Q: The target is sulfur reduction protein DsrE: MGKTKTRESEKPTEKDTEKLFVVLCVTGFEKIANARSALMFASLAAAADFKTILFCLQNAVDIMVKGAIEENERPEPGVPTLAQRLEEALEMGVEIQCCTQTMANKHITEDDLIPQVKAAGAMNLIVLATEAEGTLCF

The starting nanobody is: QVQLQESGGGLVQPGGSLRLSCAASGFAVSSPAMSWVRQAPGEGREWVSSIIGSTGRIYYADSVKGRFTIARDNVKNTLYLLMDSLKSDDTAVYYCARHDPGTNKKSWGQGTQVTVSS

Predicted starting complex, target first:
């Protein structure tokens, strides 16, 4: 099937365009290398033409609070920063969701999150994982 | 208004070379992440290569690594895919895509046919 130039019909067929990949991240600043890996693999899944969701639970939610990376990350020479990995993931179209229950438990509101990050309920993660072609956990 | 138009496809013999172009309008080609994706008849889409706008980081599928090169020309506002050492398995329609930051939305071009056969 050929593709037309962009407009409202940006997808060829639903079957051809809606492969879903989910990355679950539960680690935060306590283990930045794991959070960097979650973001990297989310970017790679998006590059591989998956619709990609990075779902943040527990300490991973802290990363998505405005200003938190600047306050908590100490960059190492020769190592990609968490900030860079986040920016790359967002540019690749990774949709980042934070668990509303975790946010409530930590007293984090939607206004506290960086602009492109969304809040989503725990049932949403179950639905996504059920529909996904694959999942990875960090 | 975001628009993408691919060109440069054609019929080529195995081992040959082609340069695909993706002319962009409505945005600067250097600003977003951009990708090449291909689709052979009767198959799903296969990602080929991406370039990240902010960092310039480039990714290739293993199947094309070392043979294909993604590049941008900011003056012409055009994304390129330089294809060398072409194989019959590279036969496909090649699409250029612009990634919308923070969403799963992409803007696609119309595609250009590449056919590798003797």
């Amino acid at each position: 099937m050929g593709k037309t130039k962009t407009r409202e019909s940006e997808k060829p067929t639903e079957k051809d365009t809606e492969k879903l990949f989910v990355v679950l991240c539960v680690t935060g600043f306590e283990k930045i290398a794991n959070a960097r890996s979650a973001l990297m693999f989310a970017s790679l899944a998006a590059a591989a033409d998956f619709k990609t969701i990075l779902f943040c639970l527990q300490n991973a939610v802290d990363i998505m609070v405005k200003g938190a990376i600047e306050e908590n990350e100490r960059p190492e020479p020769g190592v990609p920063t968490l900030a860079q990995r986040l920016e790359e993931a967002l540019e690749m179209g990774v949709e980042i969701q934070c668990c509303t229950q975790t946010m409530a438990n930590k007293h984090i509101t939607e206004d506290d999150l960086i602009p492109q990050v969304k809040a989503a309920g725990a049932m949403n993660l179950i639905v996504l994982a059920t529909e996904a072609e694959g999942t990875l956990c960090f | 208004q975001v628009q993408l138009q691919e060109s440069g496809g054609g019929l080529v013999q195995p081992g040959g070379s082609l340069r695909l172009s993706c002319a962009a309008s409505g945005f600067a080609v250097s600003s977003p992440a951009m990708s090449w994706v291909r689709q052979a008849p009767g198959e799903g889409r296969e990602w080929v290569s991406s370039i990240i706008g902010s960092t310039g980081r480039i990714y290739y599928a293993d199947s094309v690594k070392g043979r294909f090169t993604i590049a941008r020309d900011n003056v012409k506002n055009t994304l390129y895919l330089l294809m060398d050492s072409l194989k019959s398995d590279d036969t496909a329609v090649y699409y250029c895509a612009r990634h919308d930051p923070g969403t799963n939305k992409k803007s696609w071009g119309q595609g250009t046919q590449v056919t590798v056969s003797s």

A: Every structure and outcome here is a computed prediction, with no lab measurement behind it.

Q: Numbering sequentially along each chain, binder His99 in CDR3 rests against target Met92 and hydrogen-bonds to its backbone. Does H99K give better predicted affinity than the template, meaning the best design so far?

A: No, poorer. Lys99 still touches Met92 but loses the hydrogen bond. The binder shifts, and its Gly102 and Asn104 lose contacts with target Leu90 and Lys51, suggesting that lysine unsettles the loop.

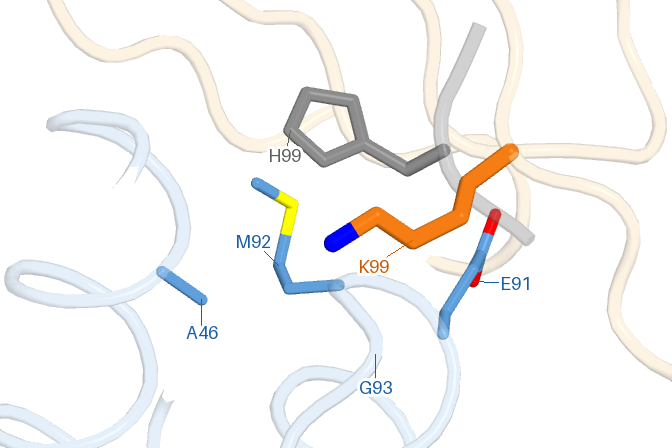
H99K near target Met92, with the old side chain gray, the new one orange and target residues blue. Only one of the repeated predictions is pictured each time, with dashes for its possible hydrogen bonds; a bond that most other predictions lack is treated as absent in the text.

Q: Binder Ala33 in CDR1 sits against target Glu91 and Met92. Is predicted binding up, down or flat after A33R?

A: Far down. No reliable pose emerges, probably because arginine cannot fit where a methyl group sat.

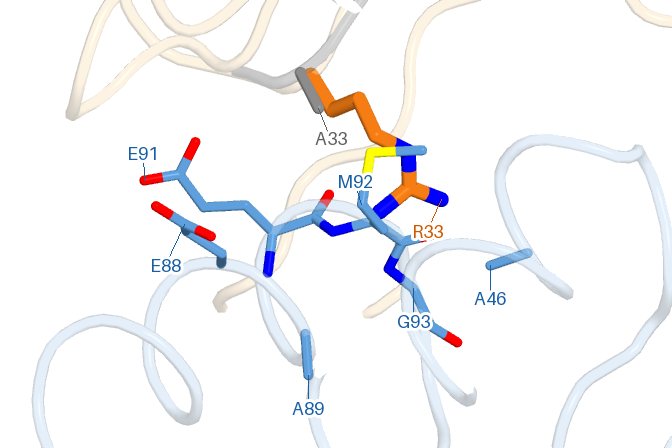
A33R laid onto the template's pose, near target Glu88, Glu91 and Met92.

Q: Back at His99 and its grip on target Met92, does the H99P mutant show enhanced predicted affinity?

A: No, comparable. Pro99 touches Met92 without the hydrogen bond, so that bond appears dispensable. New contacts elsewhere, with target Lys11, Pro12 and Glu88, may compensate.

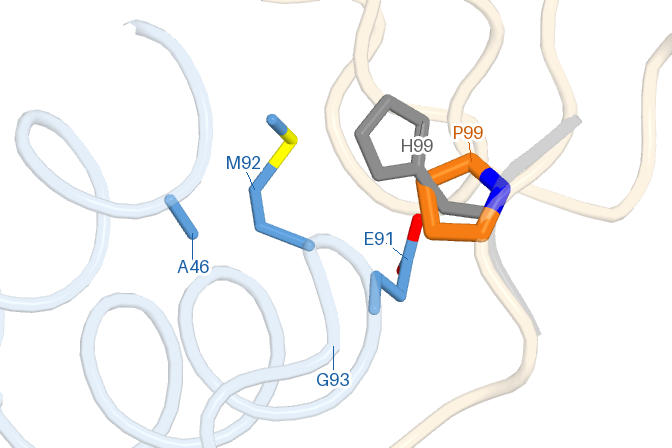
H99P beside target Glu91, Met92 and Gly93.

Q: The backbone of binder Gly53 in CDR2 hydrogen-bonds to target Glu91. Is G53S predicted to be a stronger binder?

A: No, it should bind about as well. Serine keeps that bond and adds another to Glu91, but the pose moves, perhaps offsetting the gain.

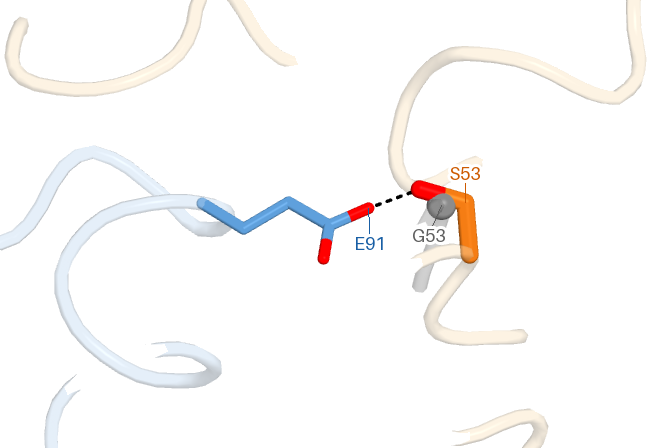
G53S beside target Glu91.

Q: Binder Ser54 in CDR2 hydrogen-bonds to target Glu87 and Glu91. Should S54H be considered a predicted downgrade?

A: Yes, a downgrade. His54 only grazes Glu91, and the binder repositions. New framework contacts with target Glu10 through Pro12 apparently cannot replace serine's bonds.

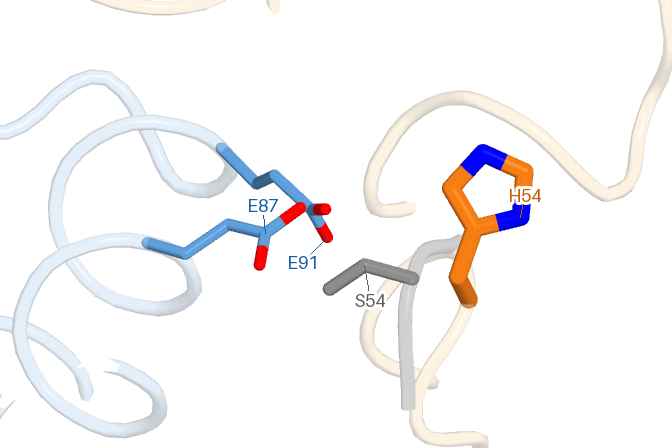
S54H near target Glu87 and Glu91.

Q: Binder Thr55 in CDR2 touches and hydrogen-bonds to target Glu88, while Ser107 in CDR3 brushes target Thr6. What's the predicted outcome of T55S+S107G?

A: No meaningful shift. Ser55 hardly reaches Glu88 and Gly107 has no lasting contact, so the old interactions seem to contribute little.

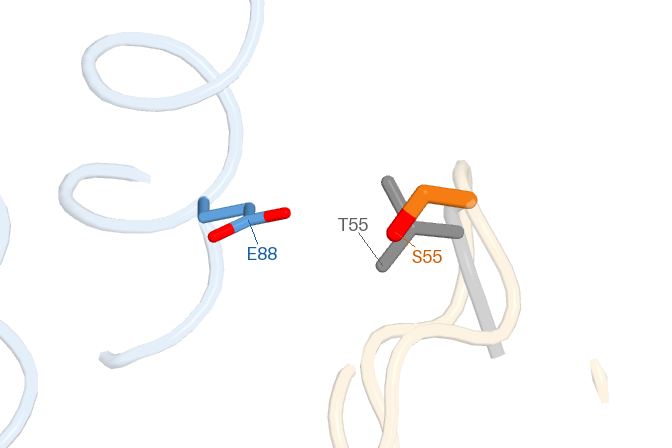
T55S beside target Glu88.

Q: Binder Asp100 in CDR3 skims target Leu90 and Gly93. Does D100M give better predicted affinity?

A: Yes, better, and it becomes the template. Met100 only brushes those residues and Glu91, while binder Tyr95 gains contact with target Lys11. The contacts explain little; shedding a negative charge near an acidic helix might help, though charge need not be the cause.

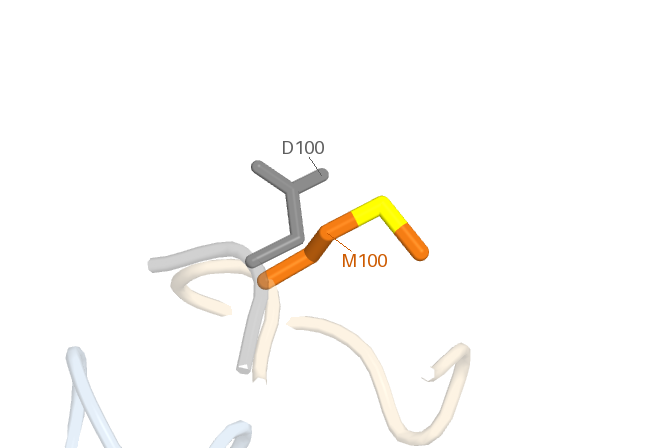
D100M, with no target residue close enough to draw.

Q: Binder His99 holds target Met92, and Met100 lightly touches the residues around it. Is predicted binding up, down or flat after H99L+M100N?

A: Sharply down. Leu99 meets Met92 without a hydrogen bond, and Asn100 just grazes target Gly93. Binder Arg57 loses packing against target Pro80 and Glu88, and Tyr59 its bond to target Arg85. These losses may add up, but neither mutation can be blamed alone.

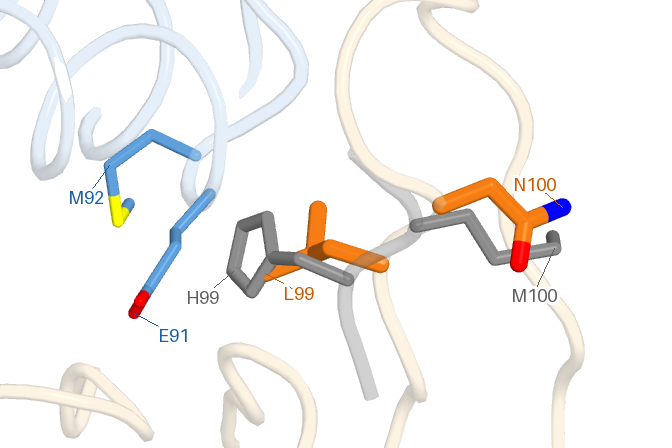
H99L+M100N near target Glu91 and Met92.

Q: In CDR2, Arg57 touches target Pro80 and salt-bridges Glu88, close to the like-charged Arg85. Binder Tyr59 touches target Leu44 and hydrogen-bonds to Arg85. Does R57S+Y59F show enhanced predicted affinity?

A: No, diminished. Ser57 hydrogen-bonds to Glu88 and Phe59 keeps Leu44, but the salt bridge and tyrosine's bond disappear. Either loss could outweigh the relief from charge repulsion.

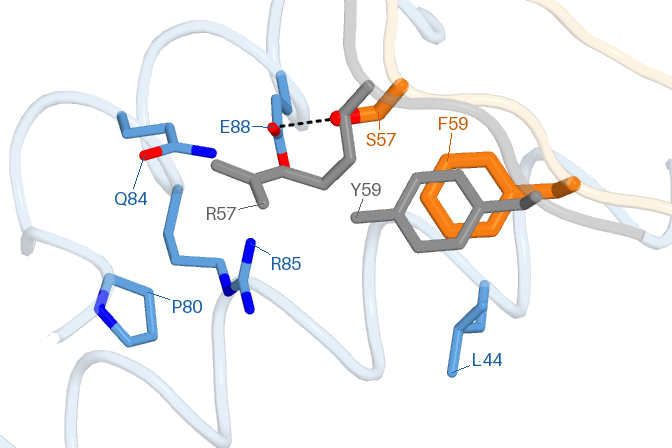
R57S+Y59F among target Leu44, Pro80, Arg85 and Glu88.

Q: Also in CDR2, Ser50 grazes target Ala47 and Met92, while Gly53 bonds to target Glu91. Is S50R+G53T predicted to be stronger?

A: No, much weaker, with no trustworthy pose. Crowding by arginine is plausible, especially as position 53 tolerates serine, but branched threonine could also interfere.

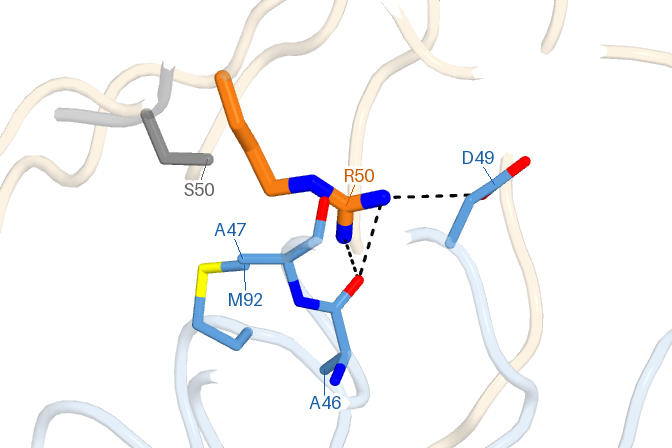
S50R near target Ala47, Asp49 and Met92.

Q: Binder Ser54 now leans on target Glu87 and bonds to Glu91 through both backbone and side chain. Would S54R count as a predicted downgrade?

A: Yes, a downgrade. Arg54 keeps the backbone bond and gains a salt bridge to Glu87 but, like histidine, loses the side-chain bond to Glu91. A small, well-placed hydroxyl seems worth more here than complementary charge.

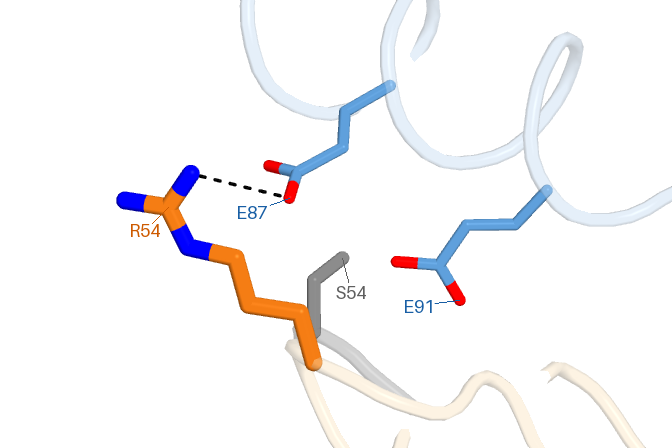
S54R beside target Glu87 and Glu91.

Q: Binder Thr55 contacts target Gln84 and Glu88, and His99 holds target Met92. What's the predicted outcome of T55H+H99F?

A: A reduction. His55 keeps Gln84 and bonds to target Glu87 instead of Glu88. Phe99 lies against target Ala46 and Met92 without a hydrogen bond. As with H99K, the pose moves and binder Gly102 loses its bond to target Leu90, hinting at position 99 without clearing His55.

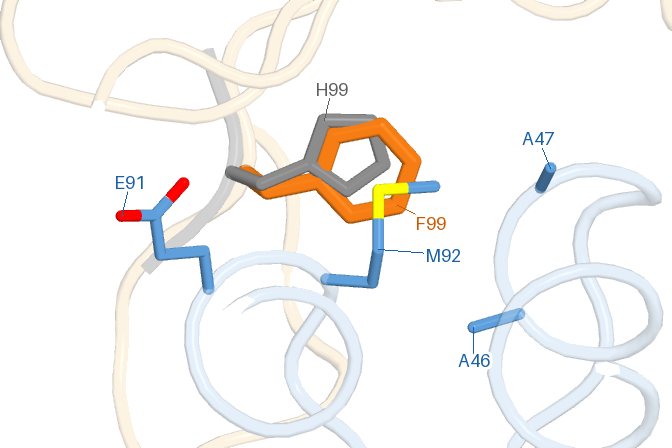
H99F near target Ala46 and Met92.

Q: Binder Pro101 in CDR3 makes only glancing contact with target Leu90, Glu91 and Gly93. Does P101R give better predicted affinity?

A: Yes, better, so it joins Met100 in the template. Arg101 salt-bridges target Glu87, lies against Leu90 and hydrogen-bonds to Gln116. Its long side chain probably suits this spot by covering a hydrophobic residue while delivering charge to the acidic helix.

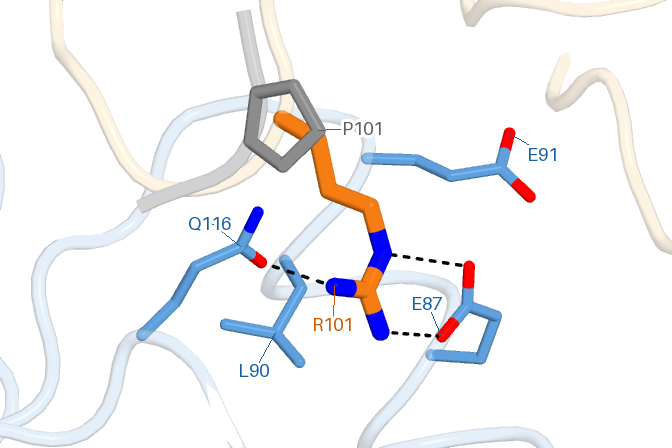
P101R among target Glu87, Leu90 and Gln116.

Q: Binder Met100 still skims target Leu90, Glu91 and Gly93. Up, down or flat: predicted binding after M100E?

A: Flat. Glu100 only brushes Leu90 and Gly93. Negative charge is tolerated here, at least beside Arg101, which weakens a simple charge explanation for D100M.

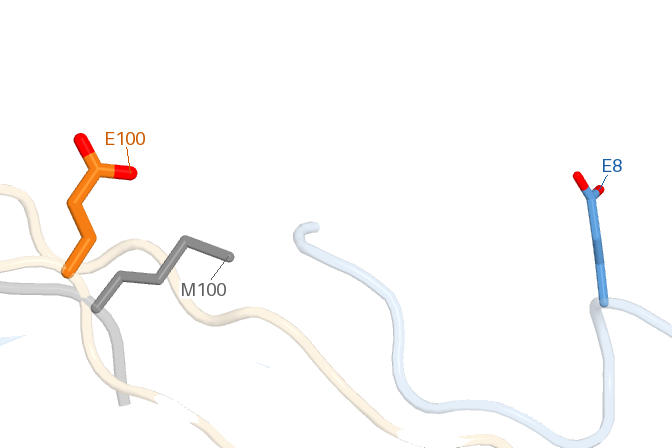
M100E with target Glu8.

Q: With Met100 and its light contacts retained, does M100R show enhanced predicted affinity?

A: No, comparable. Arg100 grazes the same three target residues. With either charge accepted, this side chain probably lies outside the close-fitting interface.

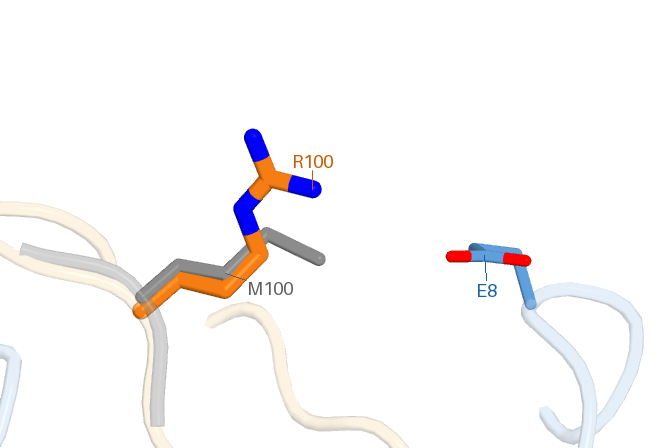
M100R with target Glu8.

Q: Binder Ile52 in CDR2 presses on target Glu88 and Met92, while Thr103 in CDR3 brushes target Gly93 and Glu95. Is I52H+T103S predicted to be stronger?

A: No, it should bind about as well. Both replacements keep those contacts. Binder Asn104 gains contact with Glu95, perhaps balancing the loss of Trp47's bond to target Ala47 and Ser50's packing against Met92.

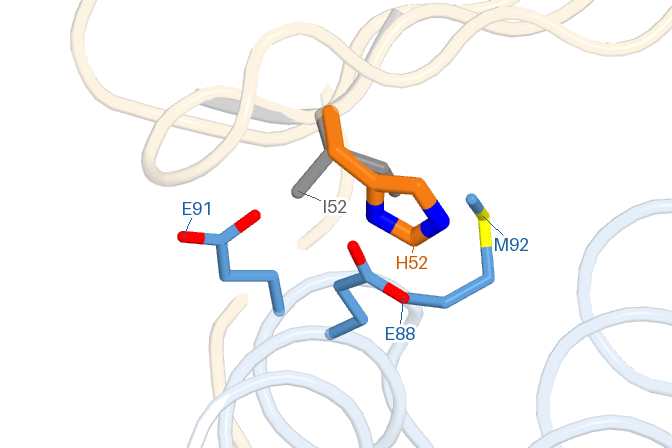
I52H near target Glu88, Glu91 and Met92.

Q: Binder Met100 and Thr103 both sit loosely around target Gly93. Should M100E+T103N be considered a predicted downgrade?

A: No, an upgrade, and both mutations are kept. Glu100 remains peripheral, while Asn103 forms a backbone-to-backbone hydrogen bond with Gly93. Since M100E alone is neutral, T103N probably supplies the gain, perhaps because asparagine adopts backbone shapes that threonine resists.

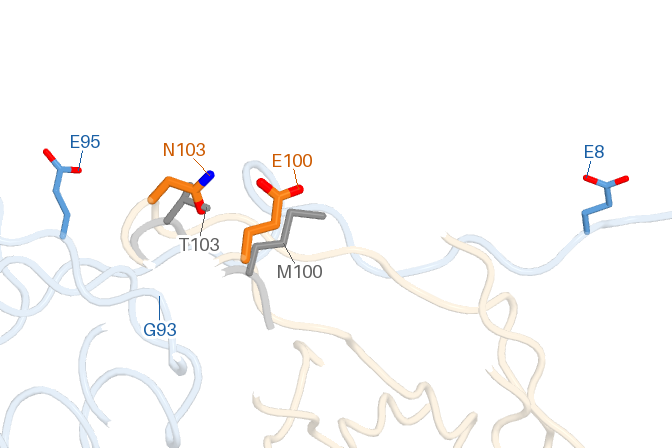
M100E+T103N with target Glu8, Gly93 and Glu95.

Q: Which design is best overall?

A: The mutant carrying D100E+P101R+T103N, predicted to bind far better than the start, with a confidently modelled interface: QVQLQESGGGLVQPGGSLRLSCAASGFAVSSPAMSWVRQAPGEGREWVSSIIGSTGRIYYADSVKGRFTIARDNVKNTLYLLMDSLKSDDTAVYYCARHERGNNKKSWGQGTQVTVSS

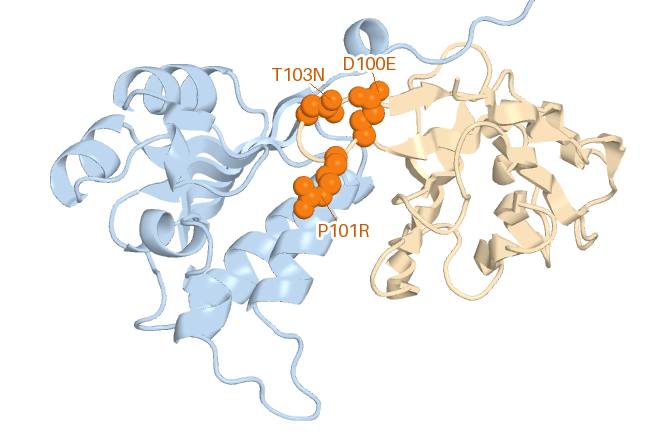
The final complex, with the target pale blue, the binder pale orange and changed side chains as orange spheres.

Q: What does this target want from a binder?

A: The predictions favor gripping the target's acidic helix and its exit, Glu87 through Gly93. In CDR3, that means a long cation at 101 reaching target Glu87, and backbone bonds from Gly102, Asn103 and Asn104 to target Leu90 and Gly93. Against target Met92, binder position 99 suits histidine or proline, while 100 accepts methionine, glutamate or arginine.

They also favor small residues at binder 33 and probably 50, serine at 54 for target Glu91, and keeping Arg57 and Tyr59 together. Binder Arg45 and Lys106 salt-bridge target Asp49, though their importance is untested. The changes to avoid are bulk at 33 or 54, lysine at 99 and, judging only from paired mutations, arginine at 50 and leucine or phenylalanine at 99.